# Shaping a minibinder against a protein tyrosine phosphatase

The binder covers a mostly helical surface of a protein tyrosine phosphatase from Pseudomonadota, where hydrophobic side chains lie among charged and polar ones. The binder itself has 67 residues, arranged as two helices joined by a short loop.

Target sequence: MSDTAPTPDRIHNVLFLCTGNAVRSIMAEALLNHLGKGRFRAYSAGSHPAGAPDPLALALLQRSRIPTEGLRSKSWDEFRGPDAPRFDFVFTVCDQARETCPAWPGQPMTAHWGVPDPAAVQGTDAERALAVAEAFRMLNTRIGIFANLSIAALDRLSLQQHIDDIGDTAAA

Starting binder: EEDEEDERILRVLRRQIREIIRDRARFIHIVDPESREGLLEYMMNDIETAIEIYREIIEEERRRRHR

Predicted starting complex, target first:
């Protein structure tokens, strides 16, 4: 018989970064905590936090039956202290965050998963809601695929290539 | 005019559904084999959720036009 008793799965810590930490990175955090079902622990932060999650993003998450308790807009400086989680992955979801984000201890795997900024849309309530829905869709697809990768079985180069490819969905 | 706005929103929905399906098909081969059925089931839930979201957007737009 086999001595392959399951090794306890390690929770992977994942940080999503954008500028305001109100729409895109908030939705990404909520999505991965939901889809990752105890395999991942997701966090989010911003370079210039807006102060609170965007009501349209929260409403969309709630309508999609994704938990929203505990979501808040916060500076990425909260995650630079000695008590901060050690991250396995860091994803930037806006170009400004990619260009300015600090180095993170532990050399996490990083990738850029840019998403158009829904907050930049100045149109009607419907146009703003559409922008938030499109950002949600892009993040939901990427995070759903990521959360189901064979992370433990992939070598680091292959994993990096897959994660970069996932972030390039808008190019298709 | 109201029909044109609805049609625009529905075109966006149709594009999003196509992209959900296309992206899943593009990446299914790198997903853990044990997770593939669950991922496809979640894809169906994504499509249903998108339809619900866009229906609500259309209804909110109609309500706004009628005050």
């Amino acid at each position: 018989m086999s001595d392959t008793a399951p090794t306890p799965d390690r929770i992977h810590n994942v940080l999503f970064l954008c500028t305001g930490n109100a729409v895109r990175s908030i939705m990404a955090e909520a999505l991965l905590n939901h889809l990752g079902k105890g395999r991942f622990r997701a966090y989010s932060a911003g370079s210039h936090p807006a102060g609170a999650p965007d009501p349209l993003a929260l409403a969309l998450l709630q309508r999609s039956r994704i938990p929203t308790e505990g979501l808040r807009s916060k500076s990425w400086d909260e995650f630079r202290g000695p008590d901060a989680p050690r991250f396995d992955f860091v994803f930037t979801v806006c170009d400004q965050a990619r260009e300015t984000c600090p180095a993170w201890p532990g050399q996490p795997m990083t990738a850029h998963w840019g998403v158009p900024d829904p907050a930049a849309v100045q149109g009607t309530d419907a146009e703003r809601a559409l922008a938030v829905a499109e950002a949600f869709r892009m993040l939901n697809t990427r995070i759903g695929i990521f959360a189901n990768l064979s992370i433990a079985a992939l070598d680091r180069l292959s994993l990096q290539q897959h994660i970069d490819d996932i972030g390039d969905t808008a190019a298709a | 005019e109201e029909d044109e706005e609805d049609e625009r929103i529905l075109r966006v929905l149709r594009r999003q559904i196509r992209e959900i399906i296309r992206d899943r098909a593009r990446f299914i081969h790198i997903v853990d084999p044990e997770s593939r059925e669950g991922l496809l089931e979640y894809m169906m839930n994504d499509i249903e959720t998108a339809i619900e979201i866009y229906r609500e957007i259309i209804e909110e737009e109609r309500r706004r036009r009628h005050r």

All structures and binding outcomes here are computational estimates, and none has been measured. Each design is made from the baseline, the best binder so far, which at first is the starting sequence.

## Design 1: F27N/D32Y

Binder Phe27 rests against target Ile145, Asp165, Ile166 and Thr169, while loop residue Asp32 shares a backbone hydrogen bond with target Asn148. The F27N/D32Y variant is predicted to bind far less tightly than the baseline. No reliable complex emerges. Losing hydrophobic packing is a plausible cause, but either change could be responsible.

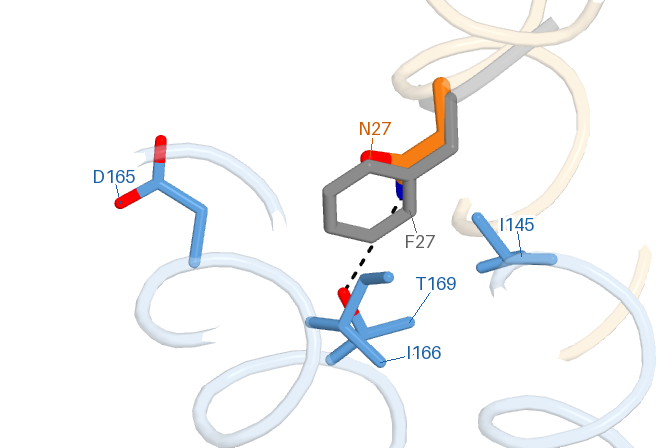
F27N beside target Ile145, Asp165, Ile166 and Thr169, with the old side chain gray, the new one orange and target residues blue. Throughout, dashed lines are the polar contacts of just the one model drawn; some don't hold up in repeat predictions, and the text doesn't count them.

## Design 2: I57V

Ile57, on the binder's second helix, touches target Ala126, Ala129 and Leu130. I57V impairs predicted binding. Valine keeps the contacts except for Ala129, suggesting that it is too short to cover this nonpolar patch.

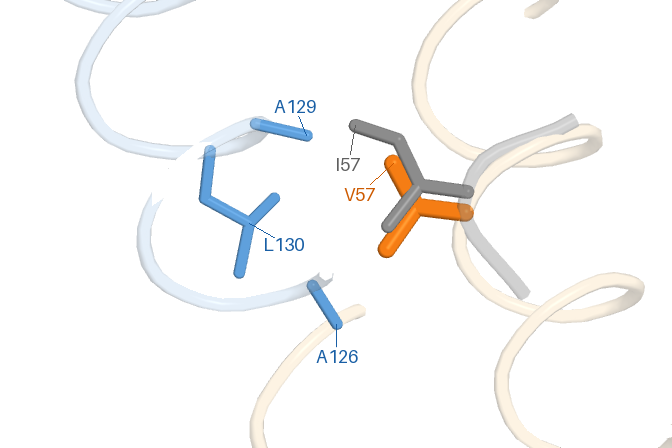
I57V beside target Ala126, Ala129 and Leu130.

## Design 3: R24Q/E56V

Binder Arg24 grazes target Thr141 and Ile145, and binder Glu56 just reaches target Arg63. In the R24Q/E56V variant, the modelled interaction is weakened. Gln24 stays marginal, while Val56 lies against Arg63. Removing a negative charge near that arginine may cost more than the packing returns, though the two changes are not separated.

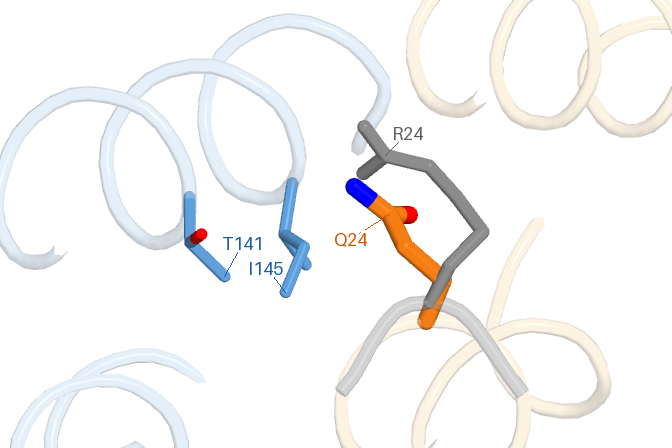
R24Q beside target Thr141 and Ile145.

## Design 4: R26K/F27L

Binder Arg26 brushes target Asp165, Asp168 and Thr169, beside the patch that binder Phe27 covers. Next to the baseline, R26K/F27L is predicted to bind about equally well, and it is not carried forward. Lys26 makes no lasting contact, but Leu27 keeps phenylalanine's partners, so an aromatic ring seems unnecessary.

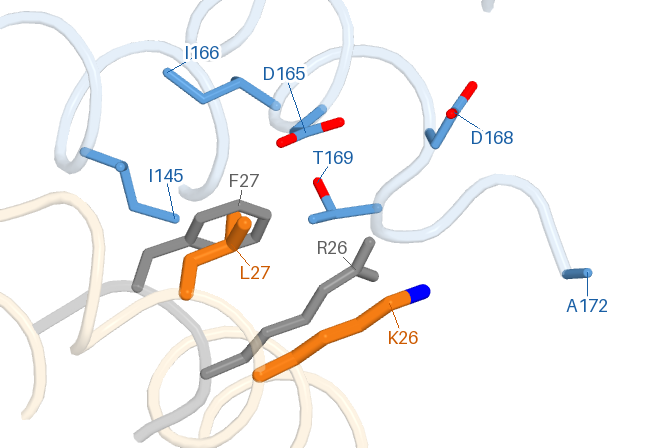
F27L and R26K near target Ile145, Asp165, Ile166, Asp168 and Thr169.

## Design 5: E56Q/I57E

Binder Glu56 sits near target Arg63, and binder Ile57 covers target Ala126, Ala129 and Leu130. Versus the baseline, E56Q/I57E is expected to be much the weaker binder. Its placement on the target is uncertain. A carboxylate is costly to bury against nonpolar residues, which may add to any effect of neutralizing position 56.

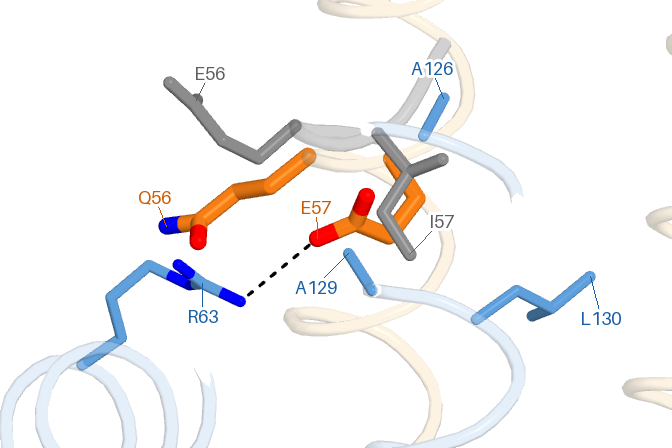
I57E and E56Q near target Arg63, Ala126, Ala129 and Leu130.

## Design 6: F27L/P33A

Binder Phe27 covers the patch around target Ile145, whereas binder Pro33 has no stable partner. For F27L/P33A, computed affinity is similar to that of the baseline, which stays in place. Leu27 touches target Ile145, Asp165 and Ile166 but not Thr169, and Ala33 remains unengaged. Leucine again looks like an adequate substitute.

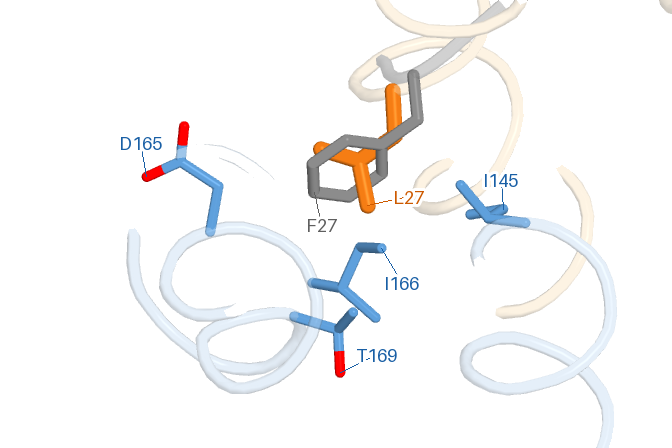
F27L beside target Ile145, Asp165, Ile166 and Thr169.

## Design 7: V31S

Val31, in the binder's loop, leans on target Asn148. The V31S complex is predicted to be far less tight than the baseline. There is no trustworthy pose from which to read contacts. Possibly the loop needs a nonpolar side chain to seat it.

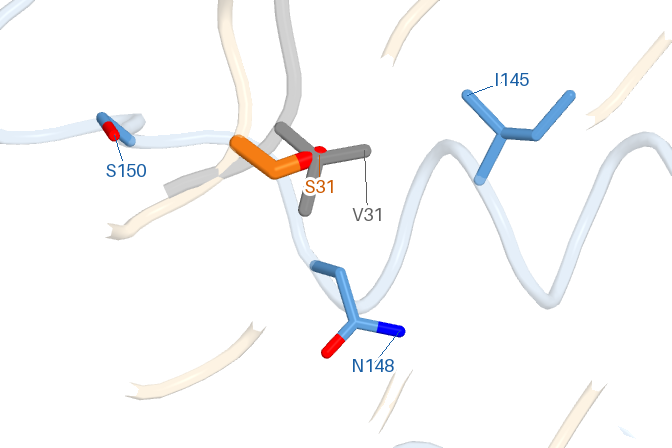
V31S near target Ile145, Asn148 and Ser150.

## Design 8: E56Q

Binder Glu56, at the edge of target Arg63, now changes alone. E56Q impairs predicted binding. Gln56 hydrogen-bonds to Arg63, but a neutral partner apparently cannot replace the charge attraction. The loss is smaller than with E56Q/I57E, implying that I57E does harm of its own there.

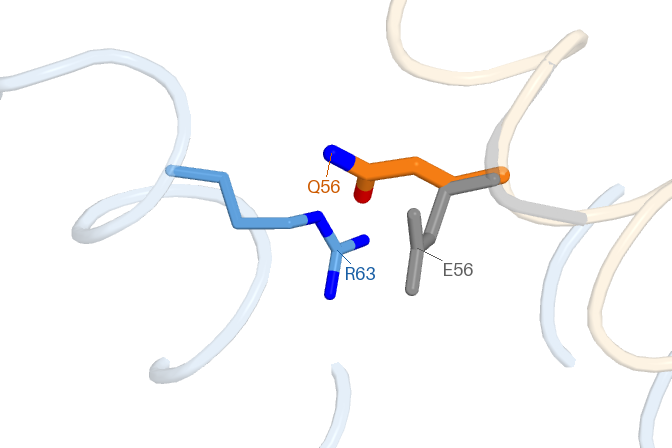
E56Q beside target Arg63.

## Design 9: D46A/R64E

Binder Asp46 hydrogen-bonds to target Asn140, and binder Arg64 has no persistent contact. In the D46A/R64E variant, the modelled interaction is greatly strengthened, and this becomes the baseline.

Ala46 nestles against target Phe136, Arg137 and Asn140, while Glu64 stays uninvolved. The binder shifts, its Gln16 gaining a hydrogen bond to target Glu134 and its Arg26 a salt bridge to target Asp168. Alanine probably allows close packing without the cost of stripping water from an aspartate, although a contribution from R64E cannot be excluded.

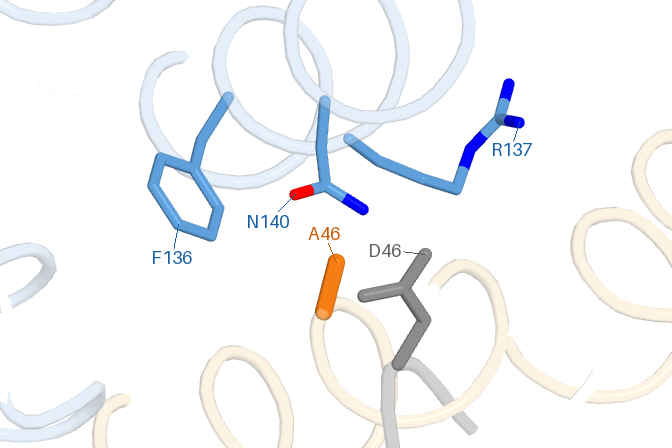
D46A beside target Phe136, Arg137 and Asn140.

## Design 10: M43T/E56Y

In the new baseline, binder Met43 touches target Thr141, and binder Glu56 forms a salt bridge with target Arg63. M43T/E56Y is predicted to bind far worse. No dependable pose results. Losing the charge fits the earlier replacements of Glu56, but shortening Met43 may also matter.

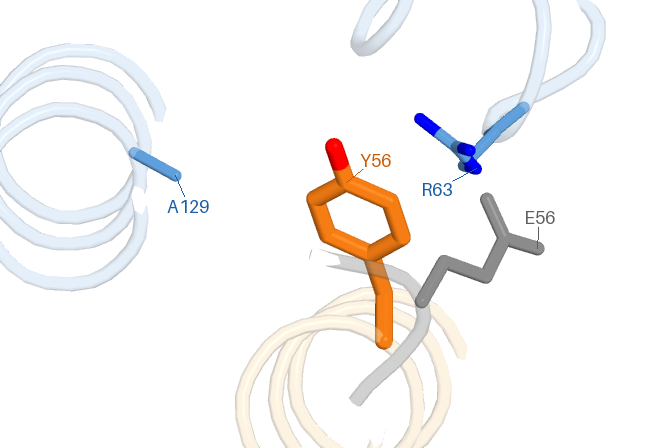
E56Y near target Arg63 and Ala129.

## Design 11: S35N/I53G

Binder Ser35 hydrogen-bonds to target Asn148, and binder Ile53 lies across target Leu60 and Arg63. S35N/I53G is expected to be a much weaker binder than the baseline. Asn35 still touches Asn148 but loses the hydrogen bond, and Gly53 holds no contact. Both losses could contribute, as could glycine's tendency to destabilize helices.

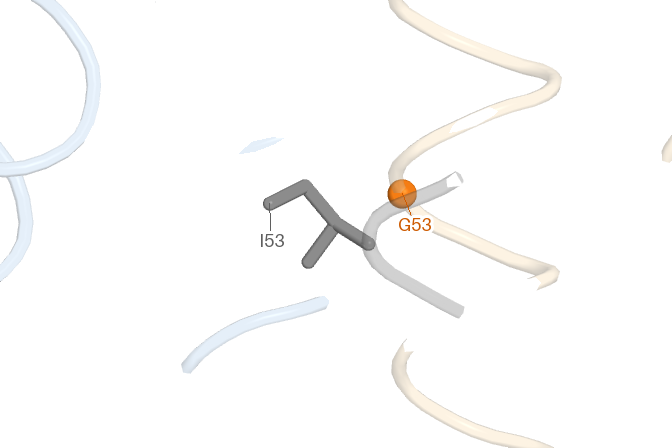
I53G, with the old binder laid onto the new pose and no target residue close enough to draw.

## Design 12: V12Q/Y42R

Binder Val12 has no regular partner, while binder Tyr42 touches target Leu35, Asn140 and Gly144 and hydrogen-bonds to Asn140. For V12Q/Y42R, computed affinity is lower than the baseline's. Gln12 only skims target Glu134, and Arg42 keeps just a backbone hydrogen bond with Asn140. Lost ring packing is the likelier cause, though it is not isolated.

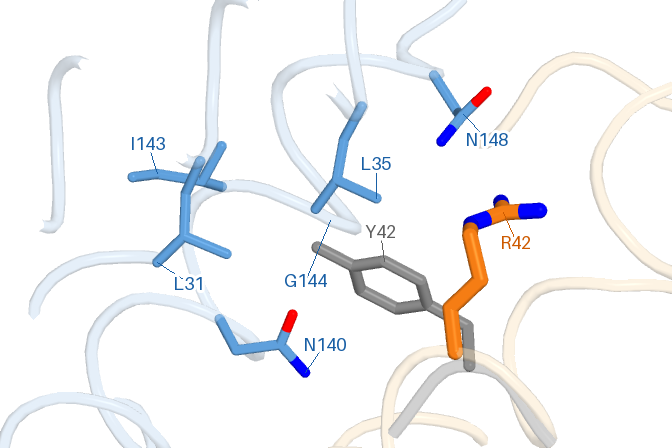
Y42R among target residues including Leu35, Asn140 and Gly144.

## Design 13: Y42S/I57V

Binder Tyr42 spans target Leu35, Asn140 and Gly144, and binder Ile57 now meets target Asp125 and Ala126. The Y42S/I57V variant is predicted to bind far less tightly than the baseline. Both smaller residues scarcely reach the target, and the pose moves. The second helix probably loses support at both sites.

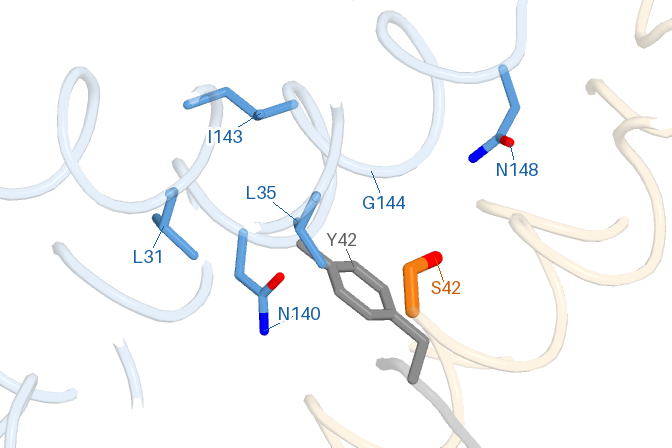
Y42S among target residues including Asn140, Gly144 and Asn148.

## Design 14: A50P

Binder Ala50 makes only glancing contact with target Leu60 and Ala133. A50P improves predicted binding and joins D46A/R64E in the baseline. Pro50 fits against both residues and also target Phe136, and binder Glu61 gains a hydrogen bond to the backbone of target Ala126. Proline usually disrupts a helix because it lacks a backbone NH, but here its ring seems to fill enough space to repay that cost.

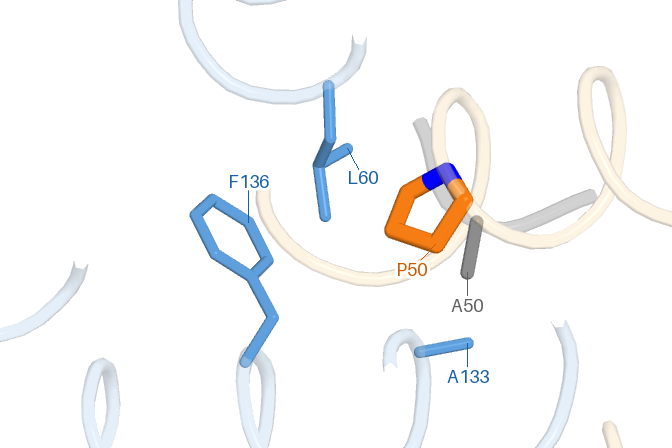
A50P beside target Leu60, Ala133 and Phe136.

## Design 15: D23L

Binder Asp23 sits against target Thr141 and Thr169. In the D23L variant, the modelled interaction is greatly weakened. Leucine keeps both partners, so these contacts do not explain the result. Charge may matter, since Asp23 pairs with target Arg137 in the starting complex.

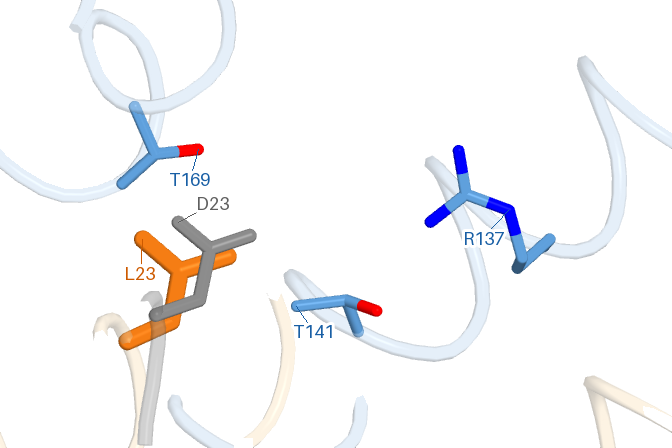
D23L near target Arg137, Thr141 and Thr169.

## Design 16: I20T

Binder Ile20 presses against target Arg137. Next to the baseline, I20T is predicted to bind far worse. Thr20 hardly reaches the arginine, whose hydrocarbon stem probably prefers a larger, nonpolar neighbor.

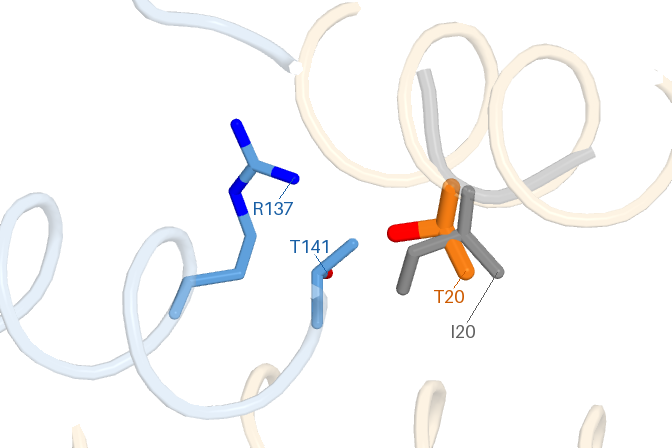
I20T near target Arg137 and Thr141.

## Design 17: R24H

Binder Arg24 has no consistent target contact in this baseline. R24H is expected to be much the weaker binder. His24 settles on target Thr141 and the pose shifts, with binder Met43 leaving Thr141 and binder Tyr42 losing its backbone hydrogen bond with target Asn140. The new contact may displace more useful ones.

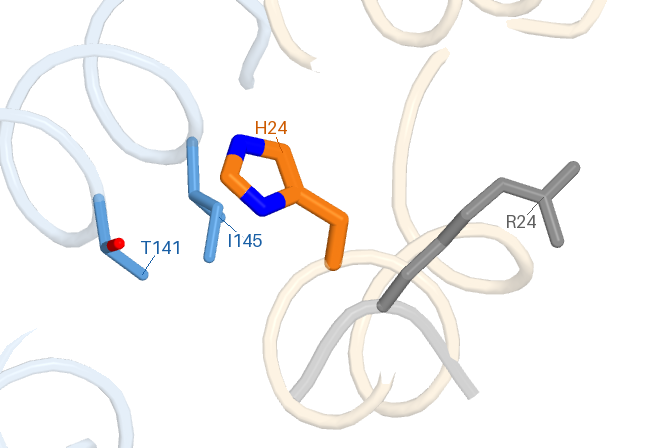
R24H beside target Thr141 and Ile145.

## Design 18: Y42F/E61Y

Binder Tyr42 hydrogen-bonds to target Asn140, and binder Glu61 to the backbone of target Ala126. For Y42F/E61Y, computed affinity is far lower than the baseline's. Phe42 preserves the ring packing but not the hydrogen bonds, and Tyr61 finds no steady partner. The polar contacts appear important, though each position's share is unknown.

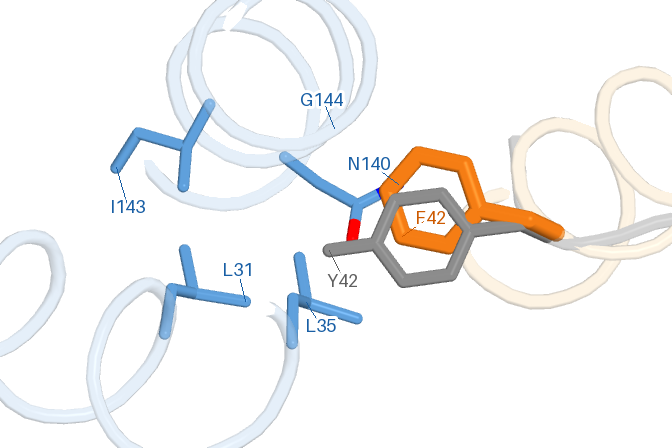
Y42F among target residues including Leu35, Asn140 and Gly144.

## The resulting binder

The best design overall is D46A/A50P/R64E, predicted to bind far better than the starting binder.

Final sequence: EEDEEDERILRVLRRQIREIIRDRARFIHIVDPESREGLLEYMMNAIETPIEIYREIIEEERRERHR

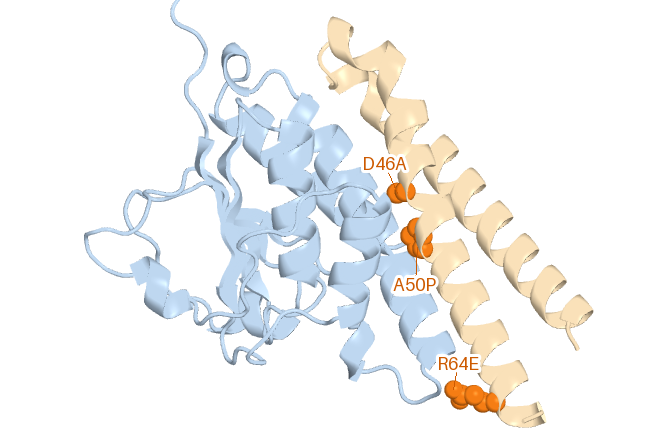
The final complex, with the target pale blue, the binder pale orange and side chains that differ from the start as orange spheres.

## What this target wants from a binder

The predictions favor compact, nonpolar residues facing target Phe136: proline at binder position 50, and alanine at 46, which is tested only alongside R64E. Around them, they favor hydrophobic side chains at binder Ile20, Val31 and Ile57, and probably Ile53, with phenylalanine or leucine at 27.

The favored polar pairings are binder Glu56 with target Arg63 and, on the evidence of combined changes, binder Tyr42 with target Asn140 and binder Ser35 with target Asn148. Binder Asp23 and Arg24 are best kept, although their direct contacts look modest.

The predictions disfavor shrinking the hydrophobic side chains that reach the target, making them polar, or removing the negative charge at binder positions 23 and 56. An added contact is not enough in itself, since it can come at the expense of a charge pairing or of the binder's overall fit.